# Designing a minibinder for a DUF3846 domain-containing protein from the Bacillus cereus group

Target sequence: MNLQGVMTMSNQIQVITVATGEMPVLRPNWEYSHENMNKAVGGWLEAVRVSETVVLWINEEGQINDLPVNFFLLDSSENPINRIHGNVIFTGLDEAGSTVGLKPEDIELIERRFVNRAGFVHYK

Starting binder: MRIRIERDGNILTLEIFLPGGSIRFLISRDRKEPILVIRARSAEDAEVLFRFVEEHPELFAPFEGATAEEAERLLRENAERIAEEYRRFLAR

The predicted pose of the binder on its target:
């Protein structure tokens, strides 16, 4: 155990990142801060609540700035509702509205709802 | 206070603009669960808006299950109340 590891664990959450043109990646120890979120997505943010416990963070200006299409977001009935541009990140949401790490059931939901890739990435 | 109501194909967009960002609902005509979208300059501002929504089900729960026409009416009738409650929320 070391000080860096303790600080990292207290600020780290489990997320899924999806870079354009790449498979989704589970990041069990992603260093969470508002600054890192803003950097990861860029620009103005859109935070889409895809379930009661899952938020998708995207660049609000992605289409206007010609960021490439990444994937389609589905509603609970699997109908396409939005075309997602640029790099994105999935996080959890607690009952107070705070950003938290993804739970296993959240990861399963994300894997089921991801449609714009050839194949799915199984996370560890 | 400013709102936006936009229909594009099968999707109705209802949006209220607030200090630091906006709260948007996307509603399909088949009346499935609406999609909540928070728009903000930063993750910090987005989280404040999420907390506001989560702490005020009396303001936002009526949109669940509403028809597109009912949800539009709800926004028009309640937009000033929502903006006033948000100002109070920020002052706490």
């Amino acid at each position: 155990m070391n000080l860096q590891g303790v600080m990292t664990m207290s600020n780290q959450i489990q997320v899924i990142t999806v870079a354009t043109g790449e498979m989704p990646v589970l990041r069990p120890n992603w260093e969470y801060s508002h600054e890192n979120m803003n950097k990861a997505v860029g620009g103005w943010l859109e935070a889409v609540r895809v379930s009661e416990t899952v938020v998708l963070w995207i660049n609000e200006e992605g289409q206007i700035n010609d960021l490439p299409v990444n994937f389609f977001l589905l509603d609970s009935s699997e109908n396409p509702i939005n075309r997602i541009h640029g790099n994105v990140i999935f996080t959890g949401l607690d009952e107070a509205g705070s950003t938290v790490g993804l739970k296993p059931e959240d990861i399963e939901l994300i894997e089921r709802r991801f449609v714009n890739r050839a194949g799915f990435v199984h996370y560890k | 206070m400013r709102i936006r109501i936009e229909r594009d194909g099968n999707i109705l967009t209802l949006e209220i603009f607030l200090p630091g960002g906006s709260i948007r609902f996307l509603i399909s005509r088949d009346r499935k669960e609406p999609i909540l979208v928070i728009r903000a300059r930063s993750a910090e501002d987005a989280e404040v808006l999420f907390r506001f929504v989560e702490e005020h089900p009396e303001l936002f729960a009526p949109f669940e299950g509403a028809t597109a026409e009912e949800a539009e009416r709800l926004l028009r009738e309640n937009a000033e109340r929502i903006a006033e409650e948000y100002r109070r929320f920020l002052a706490r």

All structures and binding effects described here are inferred by computation rather than observed in experiments.

## The binder's fourth strand and first helix

Is binding lower or higher after mutating the binder's Ile38 to Arg and Glu44 to Asp? Far lower, by prediction, so the starting design remains the template, the best design so far. In the template, Ile38 pairs backbone to backbone with target Ala47, and Glu44 rests against target His34. The variant has no reliable bound arrangement. A long, charged residue may disturb the strand pairing, but the shorter acid at 44 could also contribute.

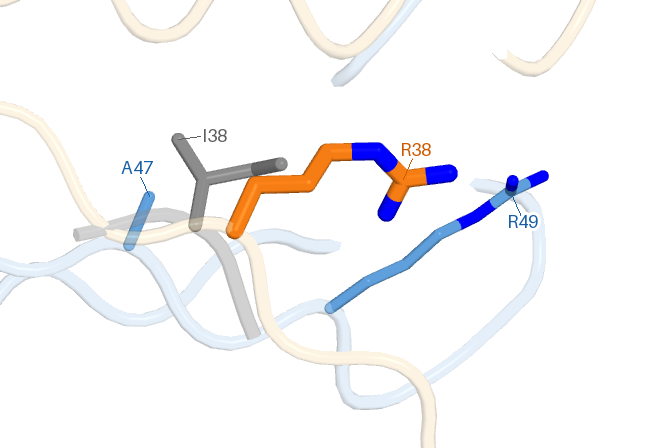
Ile38 to Arg near target Ala47 and Arg49, with the old side chain gray, the new one orange and target residues blue. Here and below, any dashes link polar atoms that lie close in one sampled model; only those that persist from model to model count as bonds in the text.

Do Ile27 to Val and Ala43 to Pro leave the binder binding better or worse? Worse, in the model. Position 27 makes no lasting target contact either way. Pro43 keeps alanine's contacts with target His34, Met37 and Trp57 and adds Tyr32 and Leu45, but the backbone hydrogen bond to target Asn38 disappears. Binder Glu47 also loses its hydrogen bond to target His34. Proline's rigid backbone may shift the helix, though neither mutation is tested alone.

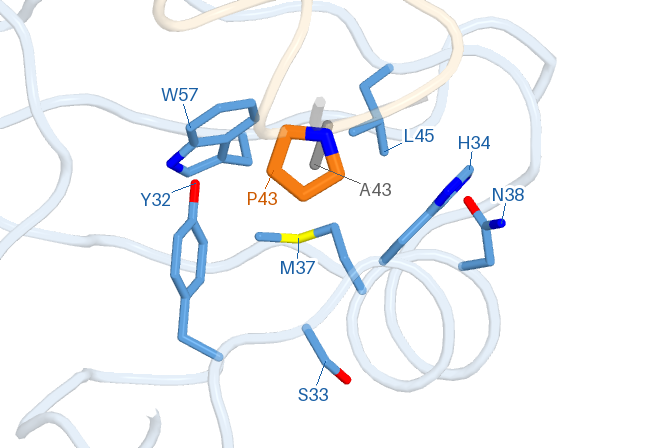
Ala43 to Pro among target His34, Met37, Asn38 and Trp57.

What is the effect of Glu47 to Tyr? Strongly unfavourable: predicted binding suffers badly. From the first helix, the binder's Glu47 hydrogen-bonds to target Tyr32, His34 and Thr99. With tyrosine, the model finds no convincing complex. A bulky, neutral ring probably cannot replace a carboxylate that accepts hydrogen bonds from several directions.

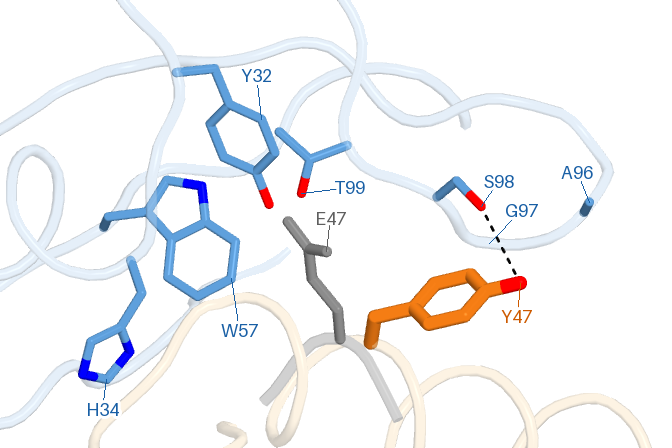
Glu47 to Tyr beside target Tyr32, His34 and Thr99.

How does the Ile11 to Val variant fare against the template? About equally, in the prediction, and it is not kept. Ile11, on the binder's second strand, has no persistent target contact, and valine only grazes target Ile81. Binder Phe50 loses contact with target Gly97 at no evident cost.

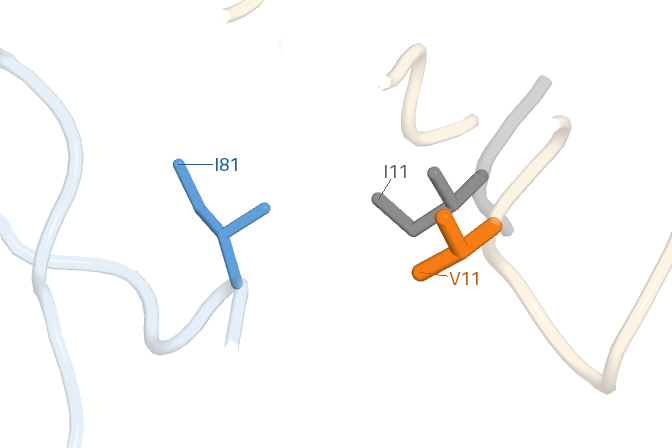
Ile11 to Val near target Ile81.

Are Arg24 to Asn and Glu47 to Ser worth making? Probably not; binding is predicted to fall steeply. On the binder's third strand, Asn24 gives up arginine's salt bridge to target Glu46. Ser47 bonds to the backbone of target Gly97 instead of reaching Tyr32, His34 and Thr99, and binder Ala43 loses its hold on target His34 and Asn38. Serine seems too short for glutamate's role, although the lost salt bridge may share the blame.

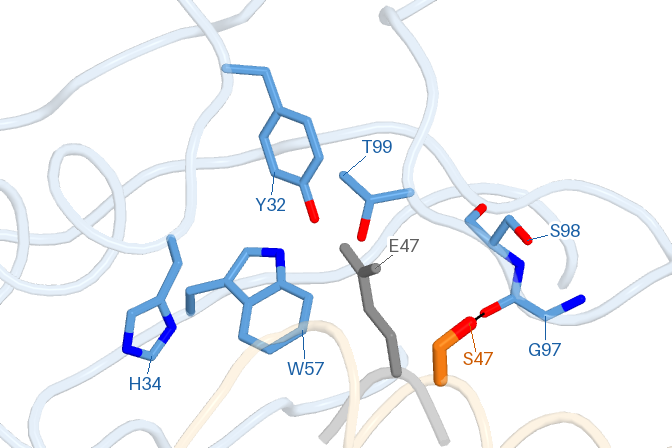
Glu47 to Ser with target Tyr32, His34, Gly97 and Thr99.

## The fourth strand and its surroundings

Is binding lower or higher after Arg31 to Thr? Higher, by prediction, and this variant becomes the template. Arg31, in the loop before the binder's fourth strand, has no stable target contact, whereas threonine settles against target Asp75. Even beside an acid, a compact polar residue apparently fits better here than a long, flexible, positive one.

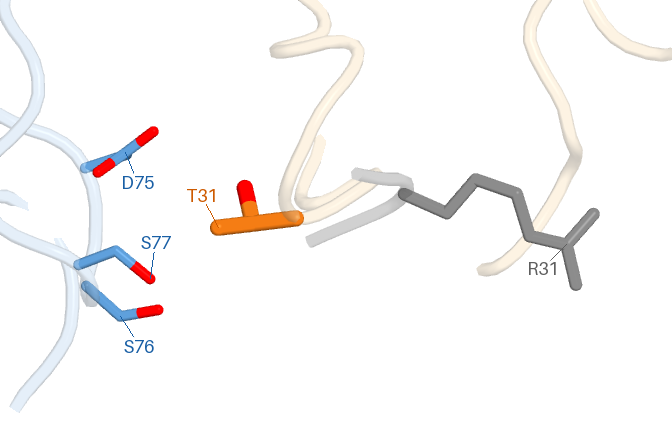
Arg31 to Thr near target Asp75, Ser76 and Ser77.

With Ile38 to Lys and Glu44 to Leu, does the variant bind the target better or worse than the template? Much worse, the model predicts. It no longer places the binder with confidence, so neither the strand pairing with target Ala47 nor the contact with target His34 can be counted on. This echoes the arginine variant and suggests that positive charge suits position 38 poorly, but both variants also replace Glu44.

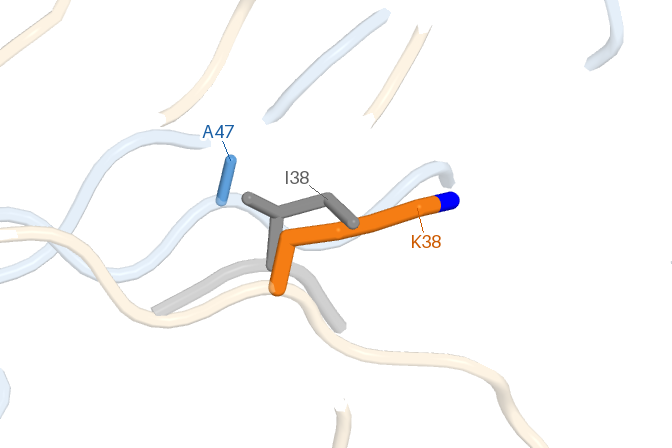
Ile38 to Lys beside target Ala47.

What is the combined effect of Glu33 to Tyr, Ile35 to Asn, Glu47 to Tyr and Glu54 to Gln? Strongly unfavourable: predicted binding drops sharply, with no dependable docking. In the template, binder Glu33 hydrogen-bonds to target Ser76, Ile35 lies against target Ile81, His122 and Tyr123, and Glu54 forms a salt bridge with target Arg49. Tyr47 was already very damaging alone, so this variant says little about the other mutations.

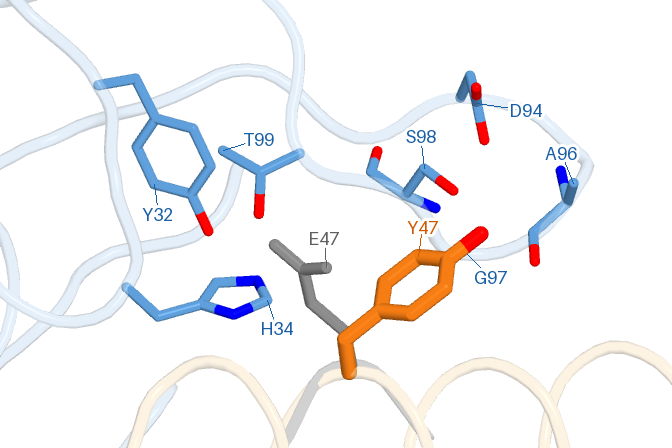
Glu47 to Tyr, overlaid on the template's pose, near target Tyr32, His34 and Thr99.

How does the variant with Ile38 to Leu and Arg39 to Asn fare? It is predicted to fare worse. Leu38 preserves the backbone pairing with target Ala47. Binder Arg39, however, forms salt bridges with target Glu46 and Glu60, and the short, neutral asparagine only brushes them. Lost charge pairing is the likeliest cause, though leucine also favours strands less than isoleucine does.

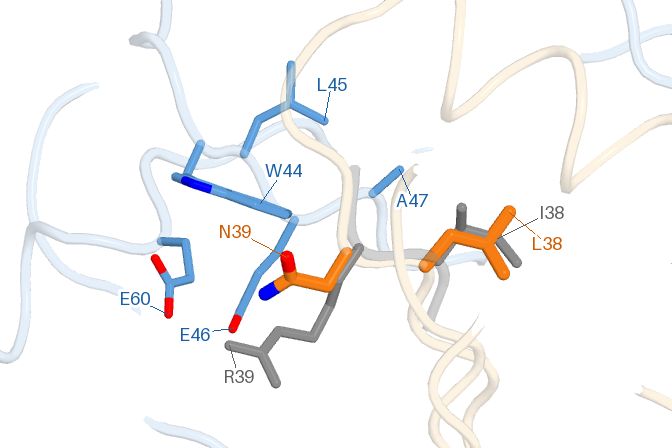
Arg39 to Asn and Ile38 to Leu with target Glu46, Ala47 and Glu60.

Are Ala43 to Arg and Phe50 to Thr worthwhile? Probably not; a large loss of binding is predicted, and the binder's placement becomes uncertain. Its Ala43 nestles against target His34, Met37 and Trp57, while Phe50 covers target Ala47, Val55, Leu93 and Gly97. Arginine plausibly crowds the first site and threonine underfills the second, and either could account for the result.

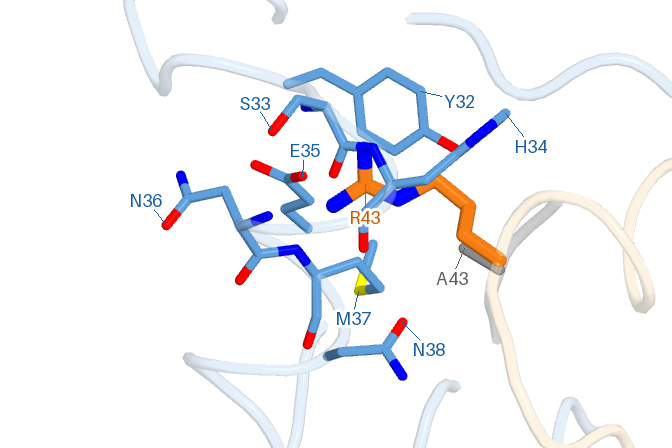
Ala43 to Arg, overlaid on the template's pose, near target His34, Met37 and Asn38.

Is binding lower or higher after Glu33 to Ile, Val37 to Tyr, Arg39 to Gln and Glu44 to Gln? Far lower, by prediction. Ile33 trades contacts with target Ser76 and Tyr123 for one with Lys124. Tyr37 stays against target Glu46 and Val48 and adds a hydrogen bond to Asn82, while Gln44 still meets target His34. Gln39 hydrogen-bonds to target Glu46 but cannot form salt bridges. The lost charge again looks costly, although no mutation is isolated.

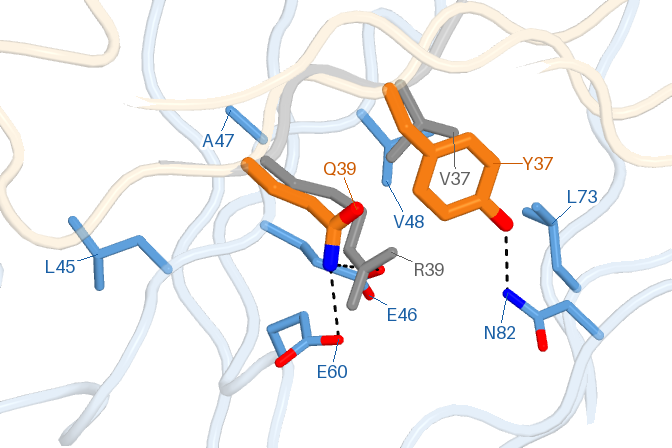
Arg39 to Gln and Val37 to Tyr with target Glu46, Val48, Glu60 and Asn82.

Do Ile38 to His and Arg39 to Tyr leave the binder holding the target better or worse? Much worse, in the model. His38 still pairs with the backbone of target Ala47, and binder Phe50 gains contact with target Trp57. Tyr39 leans on target Glu60 but forms no salt bridge. Each neutral replacement for Arg39 accompanies a predicted loss, suggesting that this acidic patch needs a positive partner, though His38 may add to the damage.

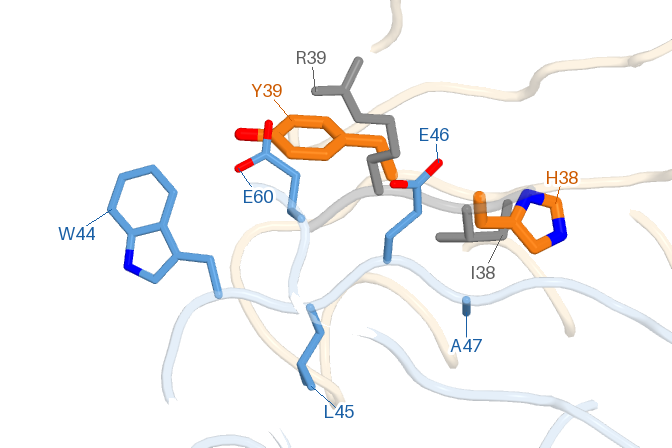
Arg39 to Tyr and Ile38 to His with target Glu46, Ala47 and Glu60.

## The first helix and nearby loops

What is the effect of Phe52 to Leu with Glu54 to Ala? Favourable: predicted binding improves, and both mutations enter the template. Position 52 stays clear of the target. Ala54 exchanges glutamate's salt bridge with target Arg49 for contact with target Ala96. Binder Phe50 gains contact with target Trp57, while binder Arg39 lets go of target Glu46 but keeps Glu60. The helix may seat better, through either mutation, and the Arg49 salt bridge appears dispensable.

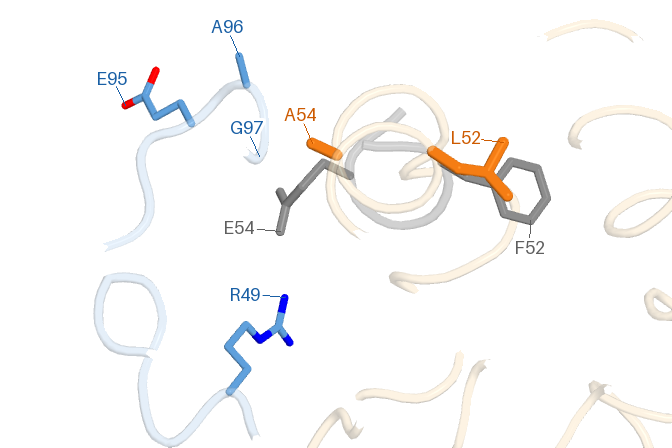
Glu54 to Ala and Phe52 to Leu, with target Arg49, Glu95 and Ala96.

How does the variant with Ser42 to Asp and Ala61 to Asp fare? It fares better in the prediction and becomes the template. Like serine, Asp42 only skims target Asn38 and Leu45, and position 61 in the second helix remains out of contact. Nearby, binder Arg41 gains a backbone hydrogen bond to target Asn38. Aspartate often caps the start of a helix and may do so at 42, but direct contacts do not explain the gain.

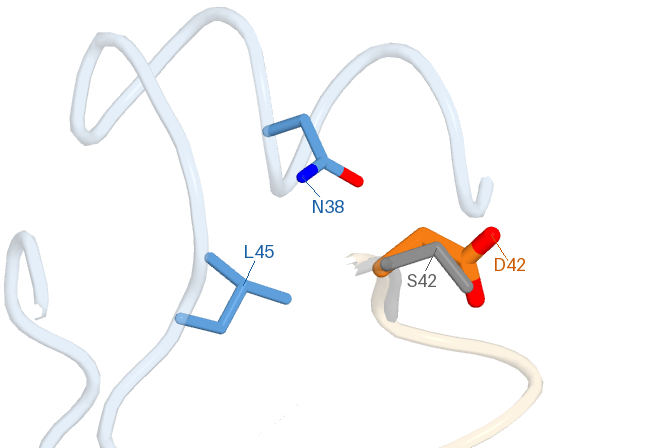
Ser42 to Asp near target Asn38 and Leu45.

Is Ala40 to Gly worth making? Probably not; binding is predicted to fall. Glycine keeps the backbone hydrogen bond to target Leu45, but neighbouring binder Arg41 loses its bond to target Asn38. Removing the methyl group gives the backbone more freedom, which probably loosens the end of the paired strand.

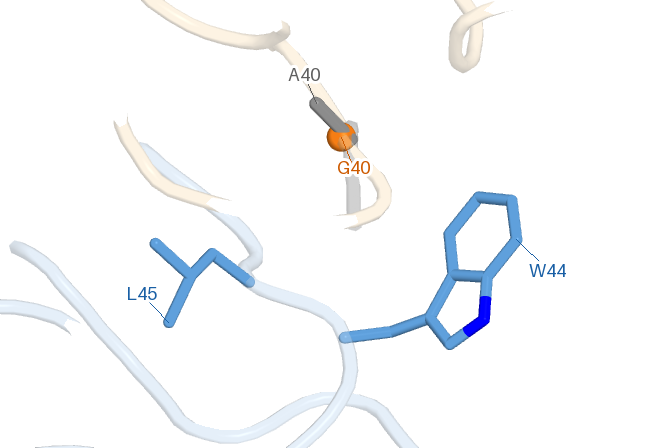
Ala40 to Gly beside target Trp44 and Leu45.

Is binding lower or higher after Ile11 to Val, Pro34 to Ala, Ala46 to Val and Thr67 to Ser? Higher, by prediction, and all four are carried forward. Val46 keeps alanine's contact with target Trp57 and also reaches Leu45, plausibly filling hydrophobic space. Ala34 gains a backbone hydrogen bond to target Tyr123, where proline made no lasting contact. Val11, neutral earlier, meets target Ile81 as isoleucine does in this template, and Ser67 stays away from the target.

Elsewhere, binder Asn10 gains a hydrogen bond to target Asp75, while binder Arg41's bond to target Asn38 is lost, so that bond seems inessential. Positions 34 and 46 are the likeliest contributors, but neither is isolated.

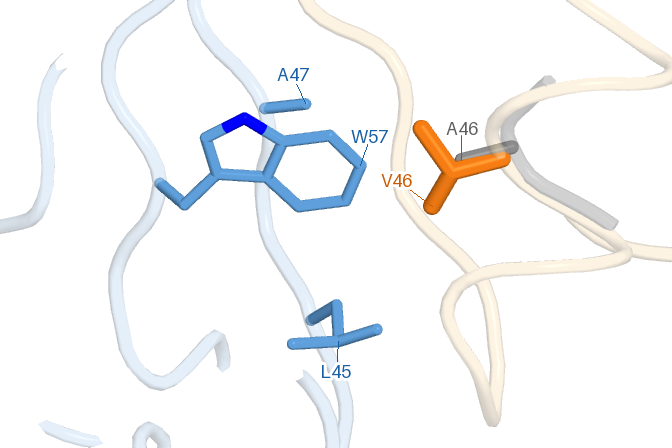
Ala46 to Val with target Leu45, Ala47 and Trp57.

After Arg41 to Leu and Ala54 to Leu, does the variant bind the target better or worse than the template? Neither; predicted binding is about equal, and the template stays. Leu41 lies against target Trp44 as arginine does and restores the backbone bond to Asn38, suggesting that this site needs no charge. Leu54 only grazes target Arg49 and the stretch from Asp94 to Gly97, so its extra bulk seems to buy little.

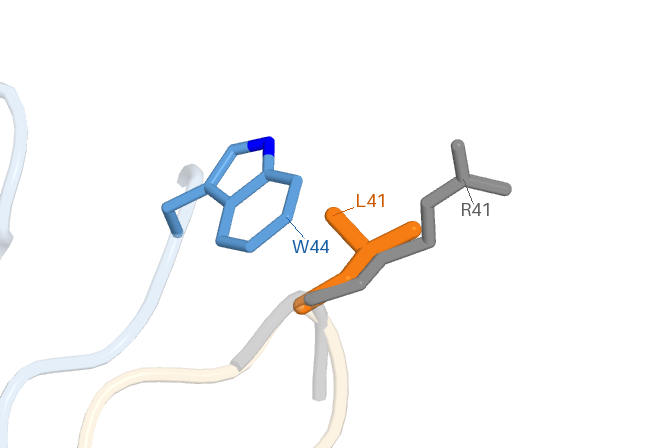
Arg41 to Leu beside target Trp44.

What is the effect of Ile27 to Lys with Arg51 to Tyr? Neutral: predicted binding is essentially unaltered, and neither is kept. Lys27 gives up a glancing contact with target Ile81. Tyr51 keeps arginine's contact with target Gly97 and adds Ser98. Binder Asn10 and Ala34 lose their hydrogen bonds to the target while Arg41 regains one, so gains and losses may cancel.

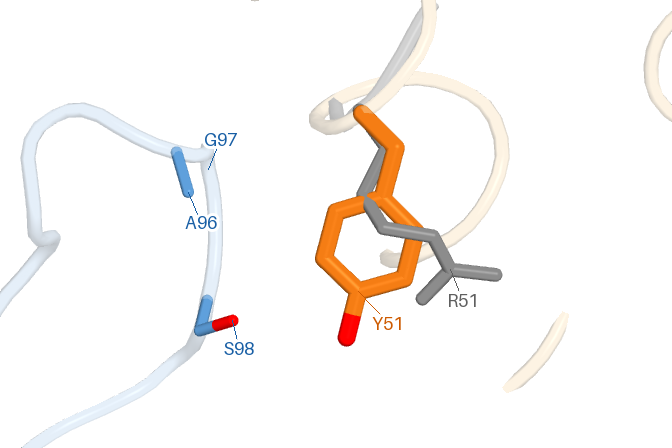
Arg51 to Tyr near target Ala96, Gly97 and Ser98.

How does the Ala43 to Val variant fare? About equally, in the model, leaving the template unchanged. Valine retains contact with target His34, Met37 and Trp57 and adds Tyr32 and Ser33. It loses the backbone bond to target Asn38, and binder Glu47 loses its bond to target His34. The Pro43 variant lost these too, so they are unlikely to explain its predicted drop by themselves. The site seems to accept modest extra bulk without rewarding it.

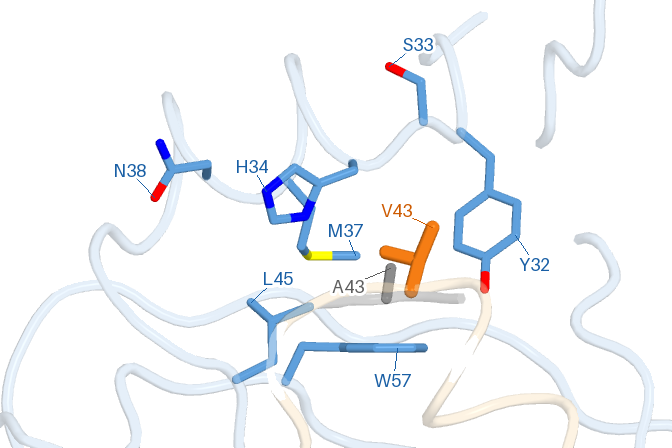
Ala43 to Val among target Tyr32, His34, Met37 and Trp57.

## The whole interface

The best design carries Ile11 to Val, Arg31 to Thr, Pro34 to Ala, Ser42 to Asp, Ala46 to Val, Phe52 to Leu, Glu54 to Ala, Ala61 to Asp and Thr67 to Ser. It is predicted to bind far better than the starting binder, with a confidently modelled interface.

Final binder: MRIRIERDGNVLTLEIFLPGGSIRFLISRDTKEAILVIRARDAEDVEVLFRLVAEHPELFDPFEGASAEEAERLLRENAERIAEEYRRFLAR

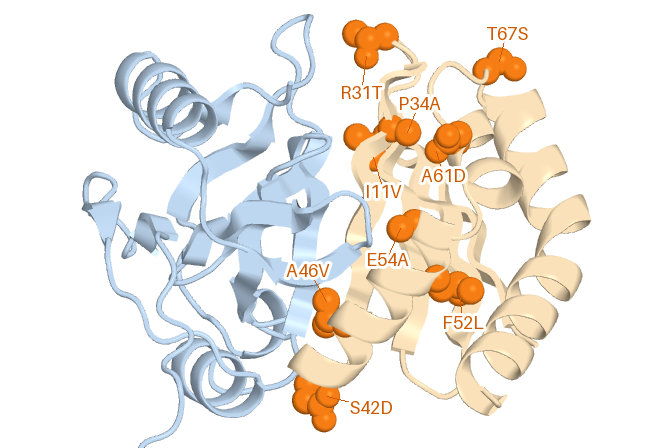
The final complex, with the target pale blue, the binder pale orange and side chains that differ from the start as orange spheres.

The predictions favour a binder strand whose positions 36, 38 and 40 pair with the backbone of target Arg49, Ala47 and Leu45. Along it, they favour isoleucine at 38, alanine over glycine at 40, and arginine at 39 facing target Glu60 and Glu46. In the preceding loop, compact threonine at 31 suits target Asp75.

On the binder's first helix, the predictions favour glutamate at 47 for target Tyr32, His34 and Thr99, and small hydrophobic residues at 43 and 46 against target Trp57. They also favour keeping phenylalanine at 50 over target Val55 and Leu93, while alanine suffices at 54. Positions 41 and 51 appear more tolerant.

The clearest mutations to avoid are Glu47 to Tyr and Ala40 to Gly, each predicted to weaken binding alone. On evidence from combined mutations, the predictions also disfavour positive charge at 38, neutral residues at 39, proline or arginine at 43, serine at 47 and threonine at 50.